# Mutating a nanobody against the protease Prp

The target is the ribosomal processing cysteine protease Prp.

Target sequence: MIKIKIKQTESDCLIEVHGHARYAPIGKDIVCSAISVLFLTLANSIYETSDALCRYYKPDKDSKTLYISGLDLAGELAINFFRTQTNEANFGSS

Starting nanobody, numbered sequentially along the chain: EVQLVESGGGLVQAGGFLRLSCELRGSDTSTKNMAWFRQAPGKEREFVAGMGLFVTDGEFVKGRFTISRDNAKSTVYLQMSSLKPEDTAIYFCARLKSPYSPGSEDNVAYWGRGTQVTVSS

Computed backbone of the complex, before any changes:
Amino acid sequence: MIKIKIKQTESDCLIEVHGHARYAPIGKDIVCSAISVLFLTLANSIYETSDALCRYYKPDKDSKTLYISGLDLAGELAINFFRTQTNEANFGSS
Amino acid sequence: EVQLVESGGGLVQAGGFLRLSCELRGSDTSTKNMAWFRQAPGKEREFVAGMGLFVTDGEFVKGRFTISRDNAKSTVYLQMSSLKPEDTAIYFCARLKSPYSPGSEDNVAYWGRGTQVTVSS
Repeated sequence: MIKIKIKQTESDCLIEVHGHARYAPIGKDIVCSAISVLFLTLANSIYETSDALCRYYKPDKDSKTLYISGLDLAGELAINFFRTQTNEANFGSS
Repeated sequence: EVQLVESGGGLVQAGGFLRLSCELRGSDTSTKNMAWFRQAPGKEREFVAGMGLFVTDGEFVKGRFTISRDNAKSTVYLQMSSLKPEDTAIYFCARLKSPYSPGSEDNVAYWGRGTQVTVSS
């Protein structure tokens, strides 16, 4: 089960992804791959449209963290899009 | 075309701190794709920190130096703390060609003149 936590202030956003999806039938976890693509898409959106800065961390094998600092309107919009994609993907379904 | 103007270098005691500035002037003053490199006497130039797709720190300065920017001032900063004599070098601001390889000199489009940082023991 994948759990996504988003902590946001006026200037910063911390996105933490914990756990592992149970869909790994052919040596790769499609849901974990989709989460990685969503992180890259968010980082690219921030890079293209915002003055915010992204830092990527992998604290352990089951966790990924994206820290976004210096938020502006464009950065907030990119984060909101990420929220809609992760909520609709229903990564908590079991 | 962009000109890179470094400032803030100088002499500082070990354990001290210093903030370097890099002002971008010209037609493209965006602070995207910027990095800091350094070169000590007799050594090859090495990556210090960069802003590409992600902020990336160099191996030998991890945790002690922080790259940042202020787009309203078209300025990139390097906040240096816990300075050691080994940090003595000329520090160069650099504009990168792409966001994907911030630590590669082959990815540098424009170099600043450099600013000297000297850390005394």

All structures and effects described here come from computational prediction, and no binding has been measured.

## Design 1: K32P

The mutation K32P, in CDR1 of the starting nanobody, reduces predicted binding. Binder Lys32 lies against target Tyr47 and hydrogen-bonds to the backbone of target Tyr47 and Glu48. Proline keeps the contact with the tyrosine but has no hydrogen-bond donor, which probably accounts for the loss. The starting sequence remains the template, the best design so far and the one on which new mutations are made.

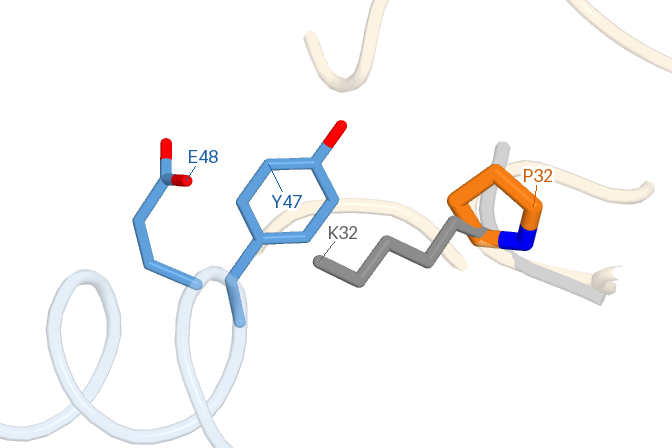
K32P beside target Tyr47 and Glu48, with the old side chain in gray, the new one in orange and target residues in blue. Dashes in these pictures mark polar contacts in a single prediction; some don't hold up in repeat predictions, and the text doesn't count them.

## Design 2: G52E, L53T, D57S and P99E

Together, G52E, L53T and D57S in CDR2 and P99E in CDR3 are predicted to be severely damaging, and the nanobody can no longer be placed reliably. In the template, binder Gly52 grazes target Tyr47, binder Leu53 rests on target Ala43 and Asn44, binder Asp57 forms a salt bridge with target Arg55, and binder Pro99 meets Tyr47. The mutations shorten a hydrophobic side chain, remove the bridging charge and put acids near the tyrosine, but their effects cannot be separated.

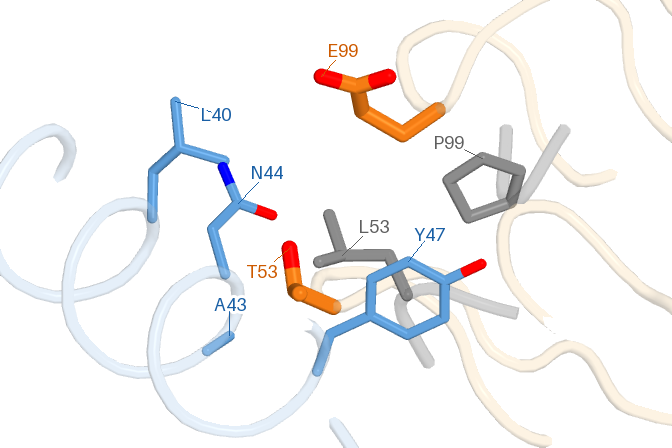
L53T and P99E with target Leu40, Ala43, Asn44 and Tyr47.

## Design 3: P99L

With P99L in CDR3, predicted binding is reduced. Leucine lies against target Tyr47 just as proline does, so the contacts do not explain the decline. The larger hydrocarbon side chain finds no new partner, and it may not make up for the rigidity that proline lends the loop.

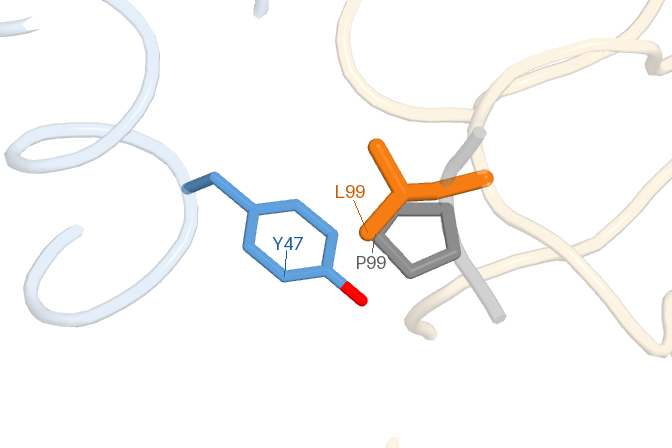
P99L next to target Tyr47.

## Design 4: V55Y

V55Y, in CDR2, sharply reduces predicted binding. Binder Val55 sits against Leu53 and Arg55 of a target strand, and its backbone hydrogen-bonds to that of target Cys54. Valine suits the extended shape that such pairing usually requires. The mutant has no dependable docking position, perhaps because the bulky ring cannot fit while the backbones stay close.

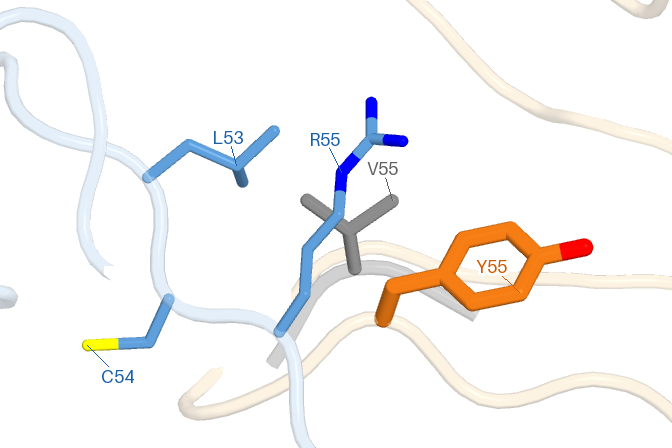
V55Y beside target Leu53, Cys54 and Arg55.

## Design 5: G58A

Predicted binding is unchanged by G58A in CDR2. Neither glycine nor alanine makes lasting contact with the target, and the loop appears to have room for the added methyl group. With nothing gained, the template keeps Gly58.

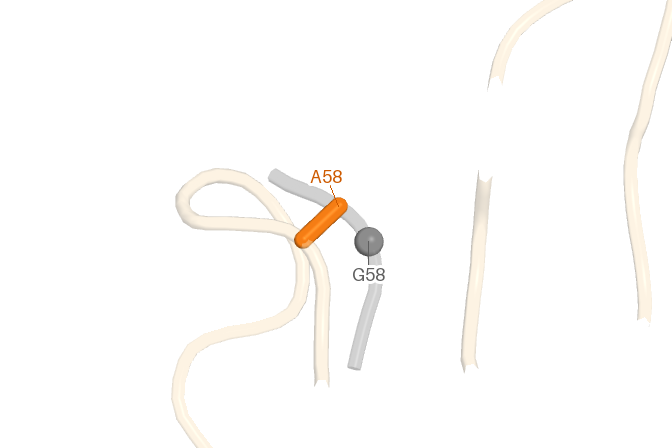
G58A, with no target residue close enough to be drawn.

## Design 6: G52A

The CDR2 mutation G52A is predicted to be tolerated. Alanine, like glycine, only brushes target Tyr47. In the binder framework, Arg69 and Asn71 lose their packing against target Asp51, and Arg69 loses its hydrogen bond to the backbone of target Ala52. These particular contacts therefore seem to contribute little. The mutation is not carried forward.

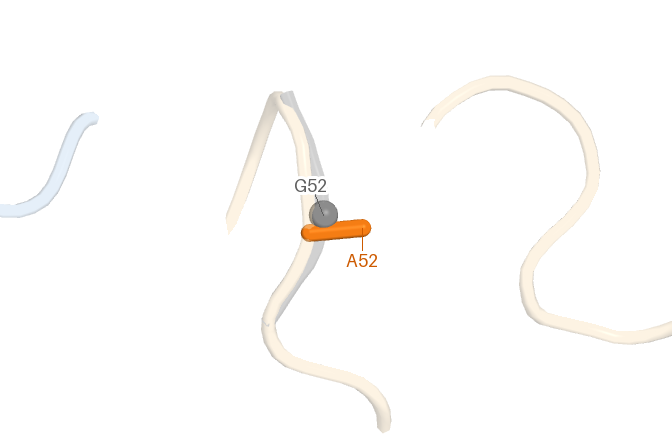
G52A, shown without target residues because none is near enough.

## Design 7: K32M

K32M causes a large reduction in predicted binding, leaving the arrangement of the complex uncertain. Methionine resembles lysine in length and flexibility but lacks the charged amino group that can donate to the backbone carbonyls of target Tyr47 and Glu48. As with proline, losing that group is a likely cause, although it does not explain why methionine fares so much worse.

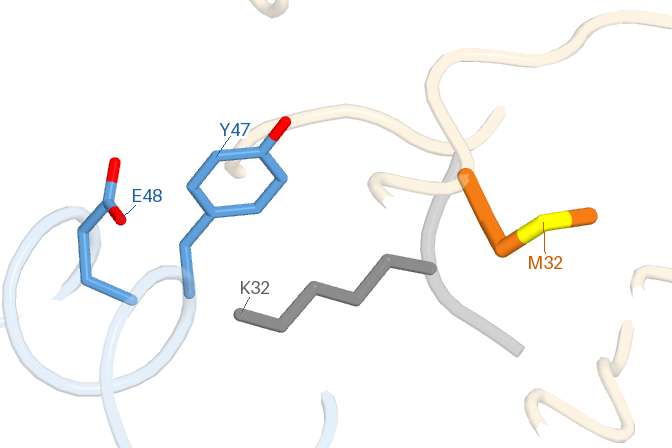
K32M with target Tyr47 and Glu48.

## Design 8: D106E

D106E, in CDR3, leaves predicted binding unchanged. The mutation lengthens an acidic side chain that has no persistent target partner before or after. Binder Arg69 again loses its bond to the target Ala52 backbone, and binder Asn71 its packing against target Asp51, at no evident cost. The template retains Asp106.

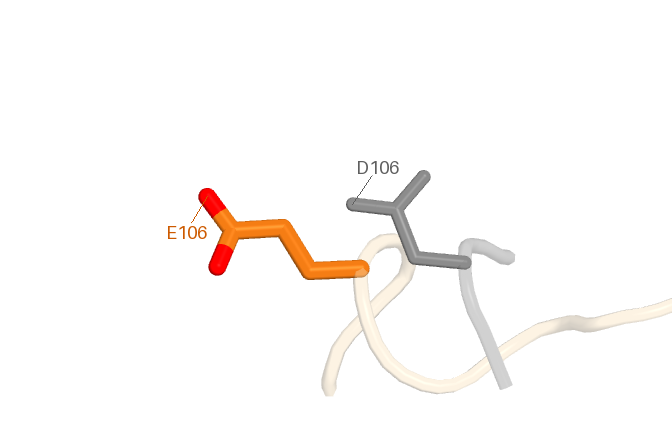
D106E, with no target residue within drawing range.

## Design 9: V55D

The mutation V55D is predicted to be highly damaging, and no trustworthy binding mode emerges. An aspartate might seem a good partner for target Arg55, but binder Val55 also covers the hydrophobic target Leu53 and pairs with the backbone of target Cys54. Aspartate is costly to shield from water and is a poor strand former. Taken with V55Y, this suggests that the site needs a side chain both compact and nonpolar.

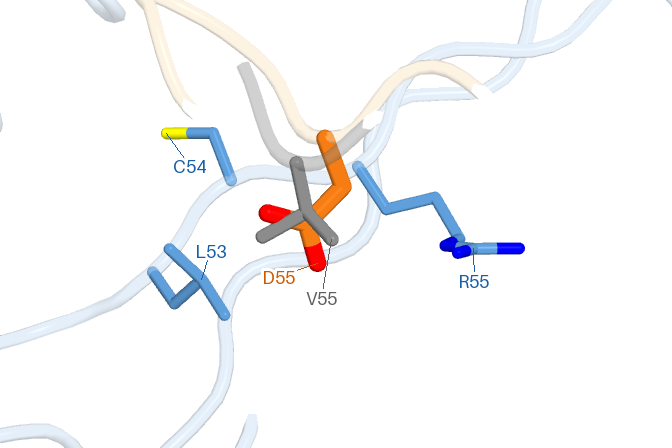
V55D against target Leu53, Cys54 and Arg55.

## Design 10: G52E

Introduced alone, G52E reduces predicted binding. Glutamate makes only the same glancing contact with target Tyr47 as glycine, so the contacts offer no clear reason. A long, charged side chain may be hard to accommodate where alanine fits. The loss is smaller than in design 2, which suggests that other mutations contributed there.

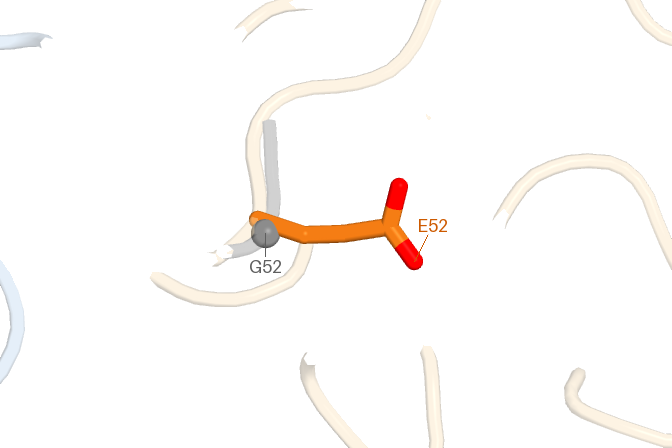
G52E, with no target residue near enough to appear.

## Design 11: G52I

Predicted binding is greatly reduced by G52I. The template's light touch on target Tyr47 gives way to a complex with no well-defined geometry. Since alanine is tolerated while glutamate and isoleucine are not, binder position 52 probably has little room. Isoleucine branches close to the backbone and may distort the loop that presents binder Leu53, Phe54 and Val55.

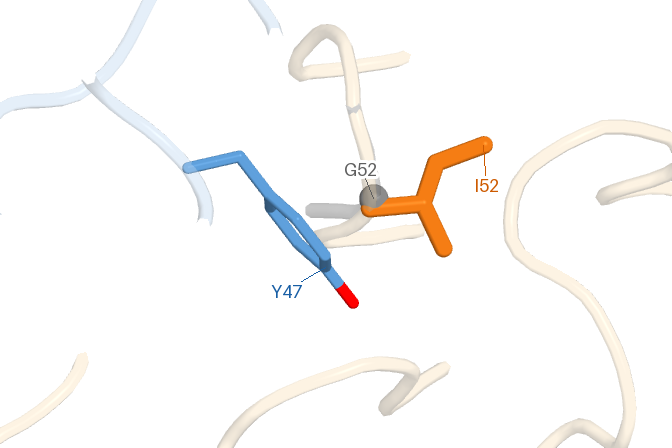
G52I near target Tyr47.

## Design 12: P99R

P99R improves predicted binding. Arginine preserves proline's contact with target Tyr47 and adds a hydrogen bond to target Asn44 and a salt bridge with target Glu48. These residues lie along one face of a helix, where the arginine's hydrocarbon stem can meet the ring while its charged tip reaches polar partners. Leucine offered only packing, so the polar interactions probably supply the gain.

Binder Arg69 gives up its packing on target Asp51 and its bond to the target Ala52 backbone, as it did without penalty in design 6. This design becomes the template.

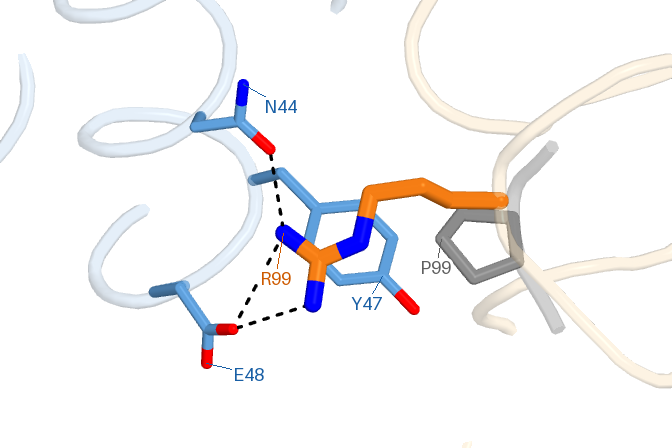
P99R with target Asn44, Tyr47 and Glu48.

## Design 13: K32Y

On the new template, K32Y is predicted to be damaging. The tyrosine lies against target Tyr47 but does not reproduce lysine's hydrogen bonds to the backbone of target Tyr47 and Glu48. Its hydroxyl can donate in principle, yet a rigid ring may be unable to aim it. Proline, methionine and tyrosine all point to the value of lysine's flexible, charged donor.

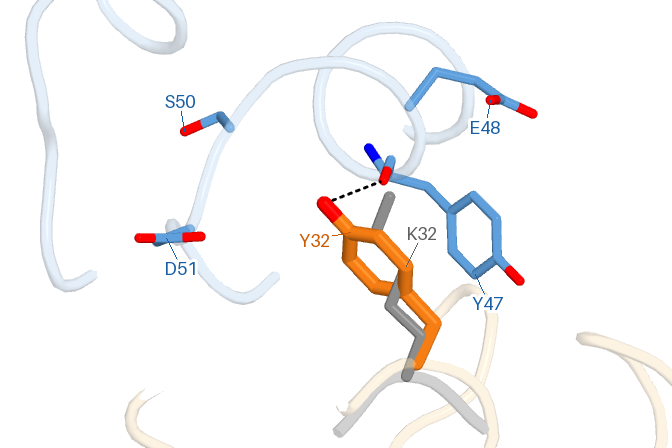
K32Y among target Tyr47, Glu48, Ser50 and Asp51.

## Design 14: G103D

Predicted binding stays unchanged with G103D in CDR3. Neither residue engages the target in a sustained way, so the added charge probably faces solvent. The template keeps its glycine.

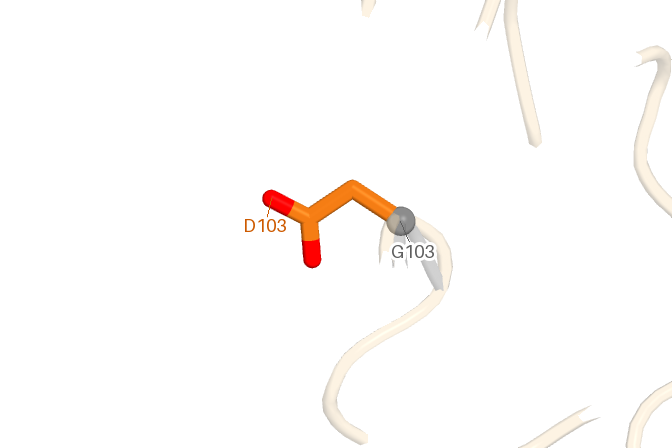
G103D, with no target residue close enough to show.

## Design 15: L53Q

L53Q, in CDR2, is predicted to be tolerated. Binder Leu53 rests on target Ala43 and Asn44, whereas glutamine hydrogen-bonds to the Ala43 backbone and to Asn44. This part of the helix offers both nonpolar surface and polar groups, and one kind of interaction seems to compensate for the other. The mutation is not adopted.

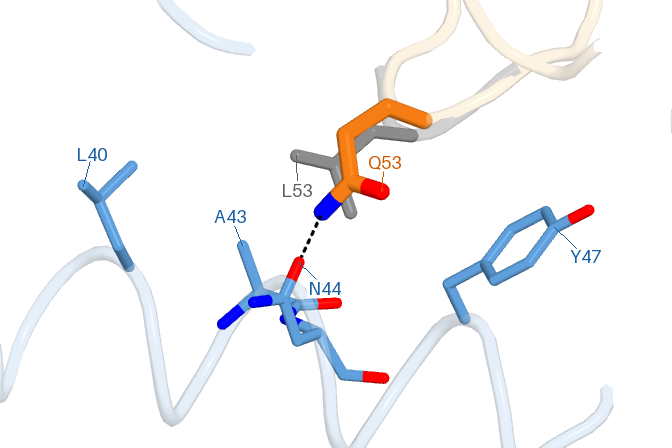
L53Q facing target Leu40, Ala43, Asn44 and Tyr47.

## Design 16: L53I

With L53I, predicted binding is likewise unchanged. Isoleucine covers target Ala43 and Asn44 as leucine does. Elsewhere, binder Tyr100 gains a hydrogen bond to target Asn44, while binder Asp57 loses its salt bridge with target Arg55. The changes may offset each other, or neither may matter much. Leucine stays in the template.

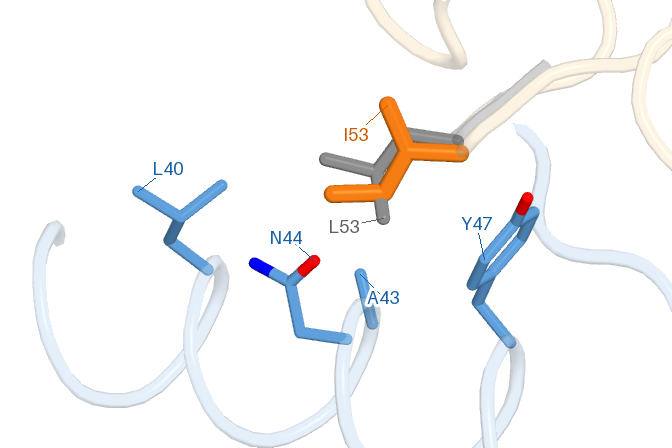
L53I beside target Leu40, Ala43, Asn44 and Tyr47.

## Design 17: M34T, P102V, G103D and E105R

Combining M34T in CDR1 with P102V, G103D and E105R in CDR3 is predicted to be advantageous. None of these positions holds a stable contact with the target before or after mutation, so direct interactions do not explain the gain. An effect on the shape of the binding loops is possible. G103D alone was neutral, and the others were not tried separately, so no single mutation can be credited. All four enter the template.

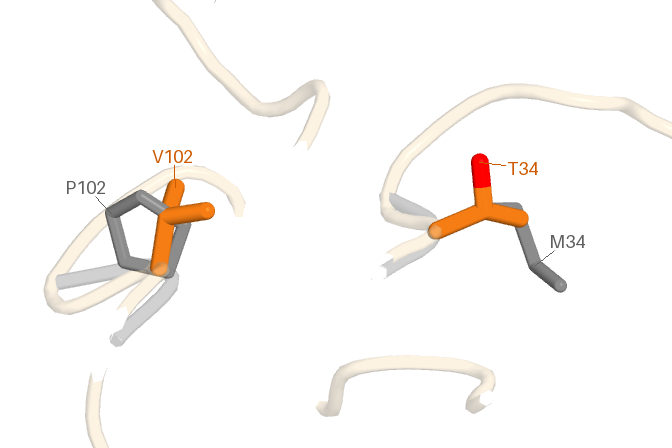
M34T and P102V, with no target residue near enough to be drawn.

## Design 18: N33I, M51N, L53F and Y100D

N33I in CDR1, M51N and L53F in CDR2, and Y100D in CDR3 together reduce predicted binding drastically, and the nanobody has no reliable placement. In the template, binder Asn33 touches and hydrogen-bonds to target Tyr47, and binder Met51 lies against target Leu53. Binder Leu53 covers target Ala43, Asn44 and Tyr47, while binder Tyr100 just reaches Asn44.

The mutations remove a hydrogen-bonding side chain, make a hydrophobic contact polar, add bulk against the helix and put an acid next to binder Arg99. Any of these could contribute, and none is kept.

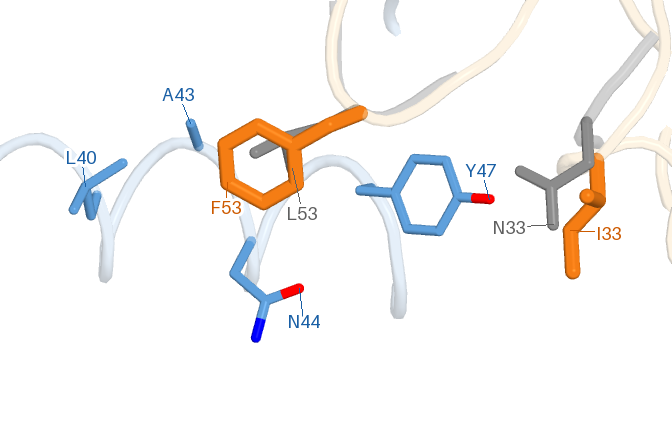
L53F and N33I with target Leu40, Ala43, Asn44 and Tyr47.

## The best design

Design 17 is the best overall, carrying M34T, P99R, P102V, G103D and E105R. Its predicted binding is greatly improved over the starting nanobody, although the modelled interface is only moderately certain.

Final sequence: EVQLVESGGGLVQAGGFLRLSCELRGSDTSTKNTAWFRQAPGKEREFVAGMGLFVTDGEFVKGRFTISRDNAKSTVYLQMSSLKPEDTAIYFCARLKSRYSVDSRDNVAYWGRGTQVTVSS

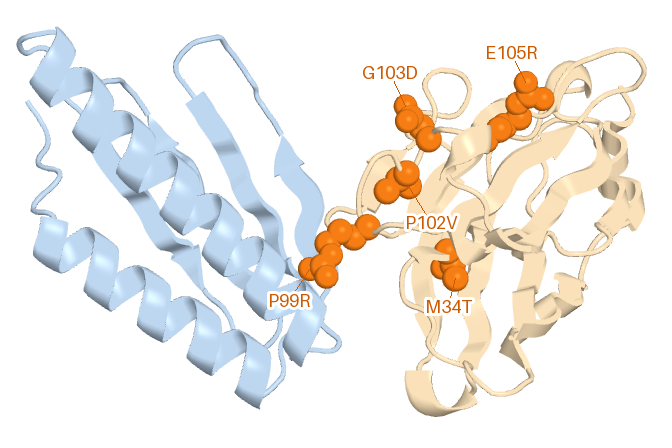
The final complex, with the target in pale blue, the binder in pale orange and the side chains that differ from the start as orange spheres.

## What Prp wants from a binder

Along the target helix, the predictions favor side chains that combine packing with hydrogen bonding. Binder Lys32 and Asn33 both lie against target Tyr47 and hydrogen-bond to it, the lysine through the target backbone. Binder Arg99 meets the same ring while reaching target Asn44 and Glu48. Binder position 53 is more permissive, accepting leucine, isoleucine or glutamine.

Along the target strand, they favor a compact hydrophobic residue at binder position 55, where valine pairs with the Cys54 backbone. Binder Met51 covers target Leu53, and binder Phe54 contacts target Ala43, Cys54, Tyr56 and Leu66, though neither was varied alone. Framework Arg69 and Asn71 hydrogen-bond to target Asp51, but their other contacts with that loop appear dispensable, as does the salt bridge from binder Asp57.

The predictions argue against replacing Lys32 with an uncharged residue, putting leucine at position 99, placing a bulky or acidic side chain at position 55, or going much beyond alanine in size at position 52. Single mutations away from the interface are neutral here, although one combination of such mutations improves predicted binding.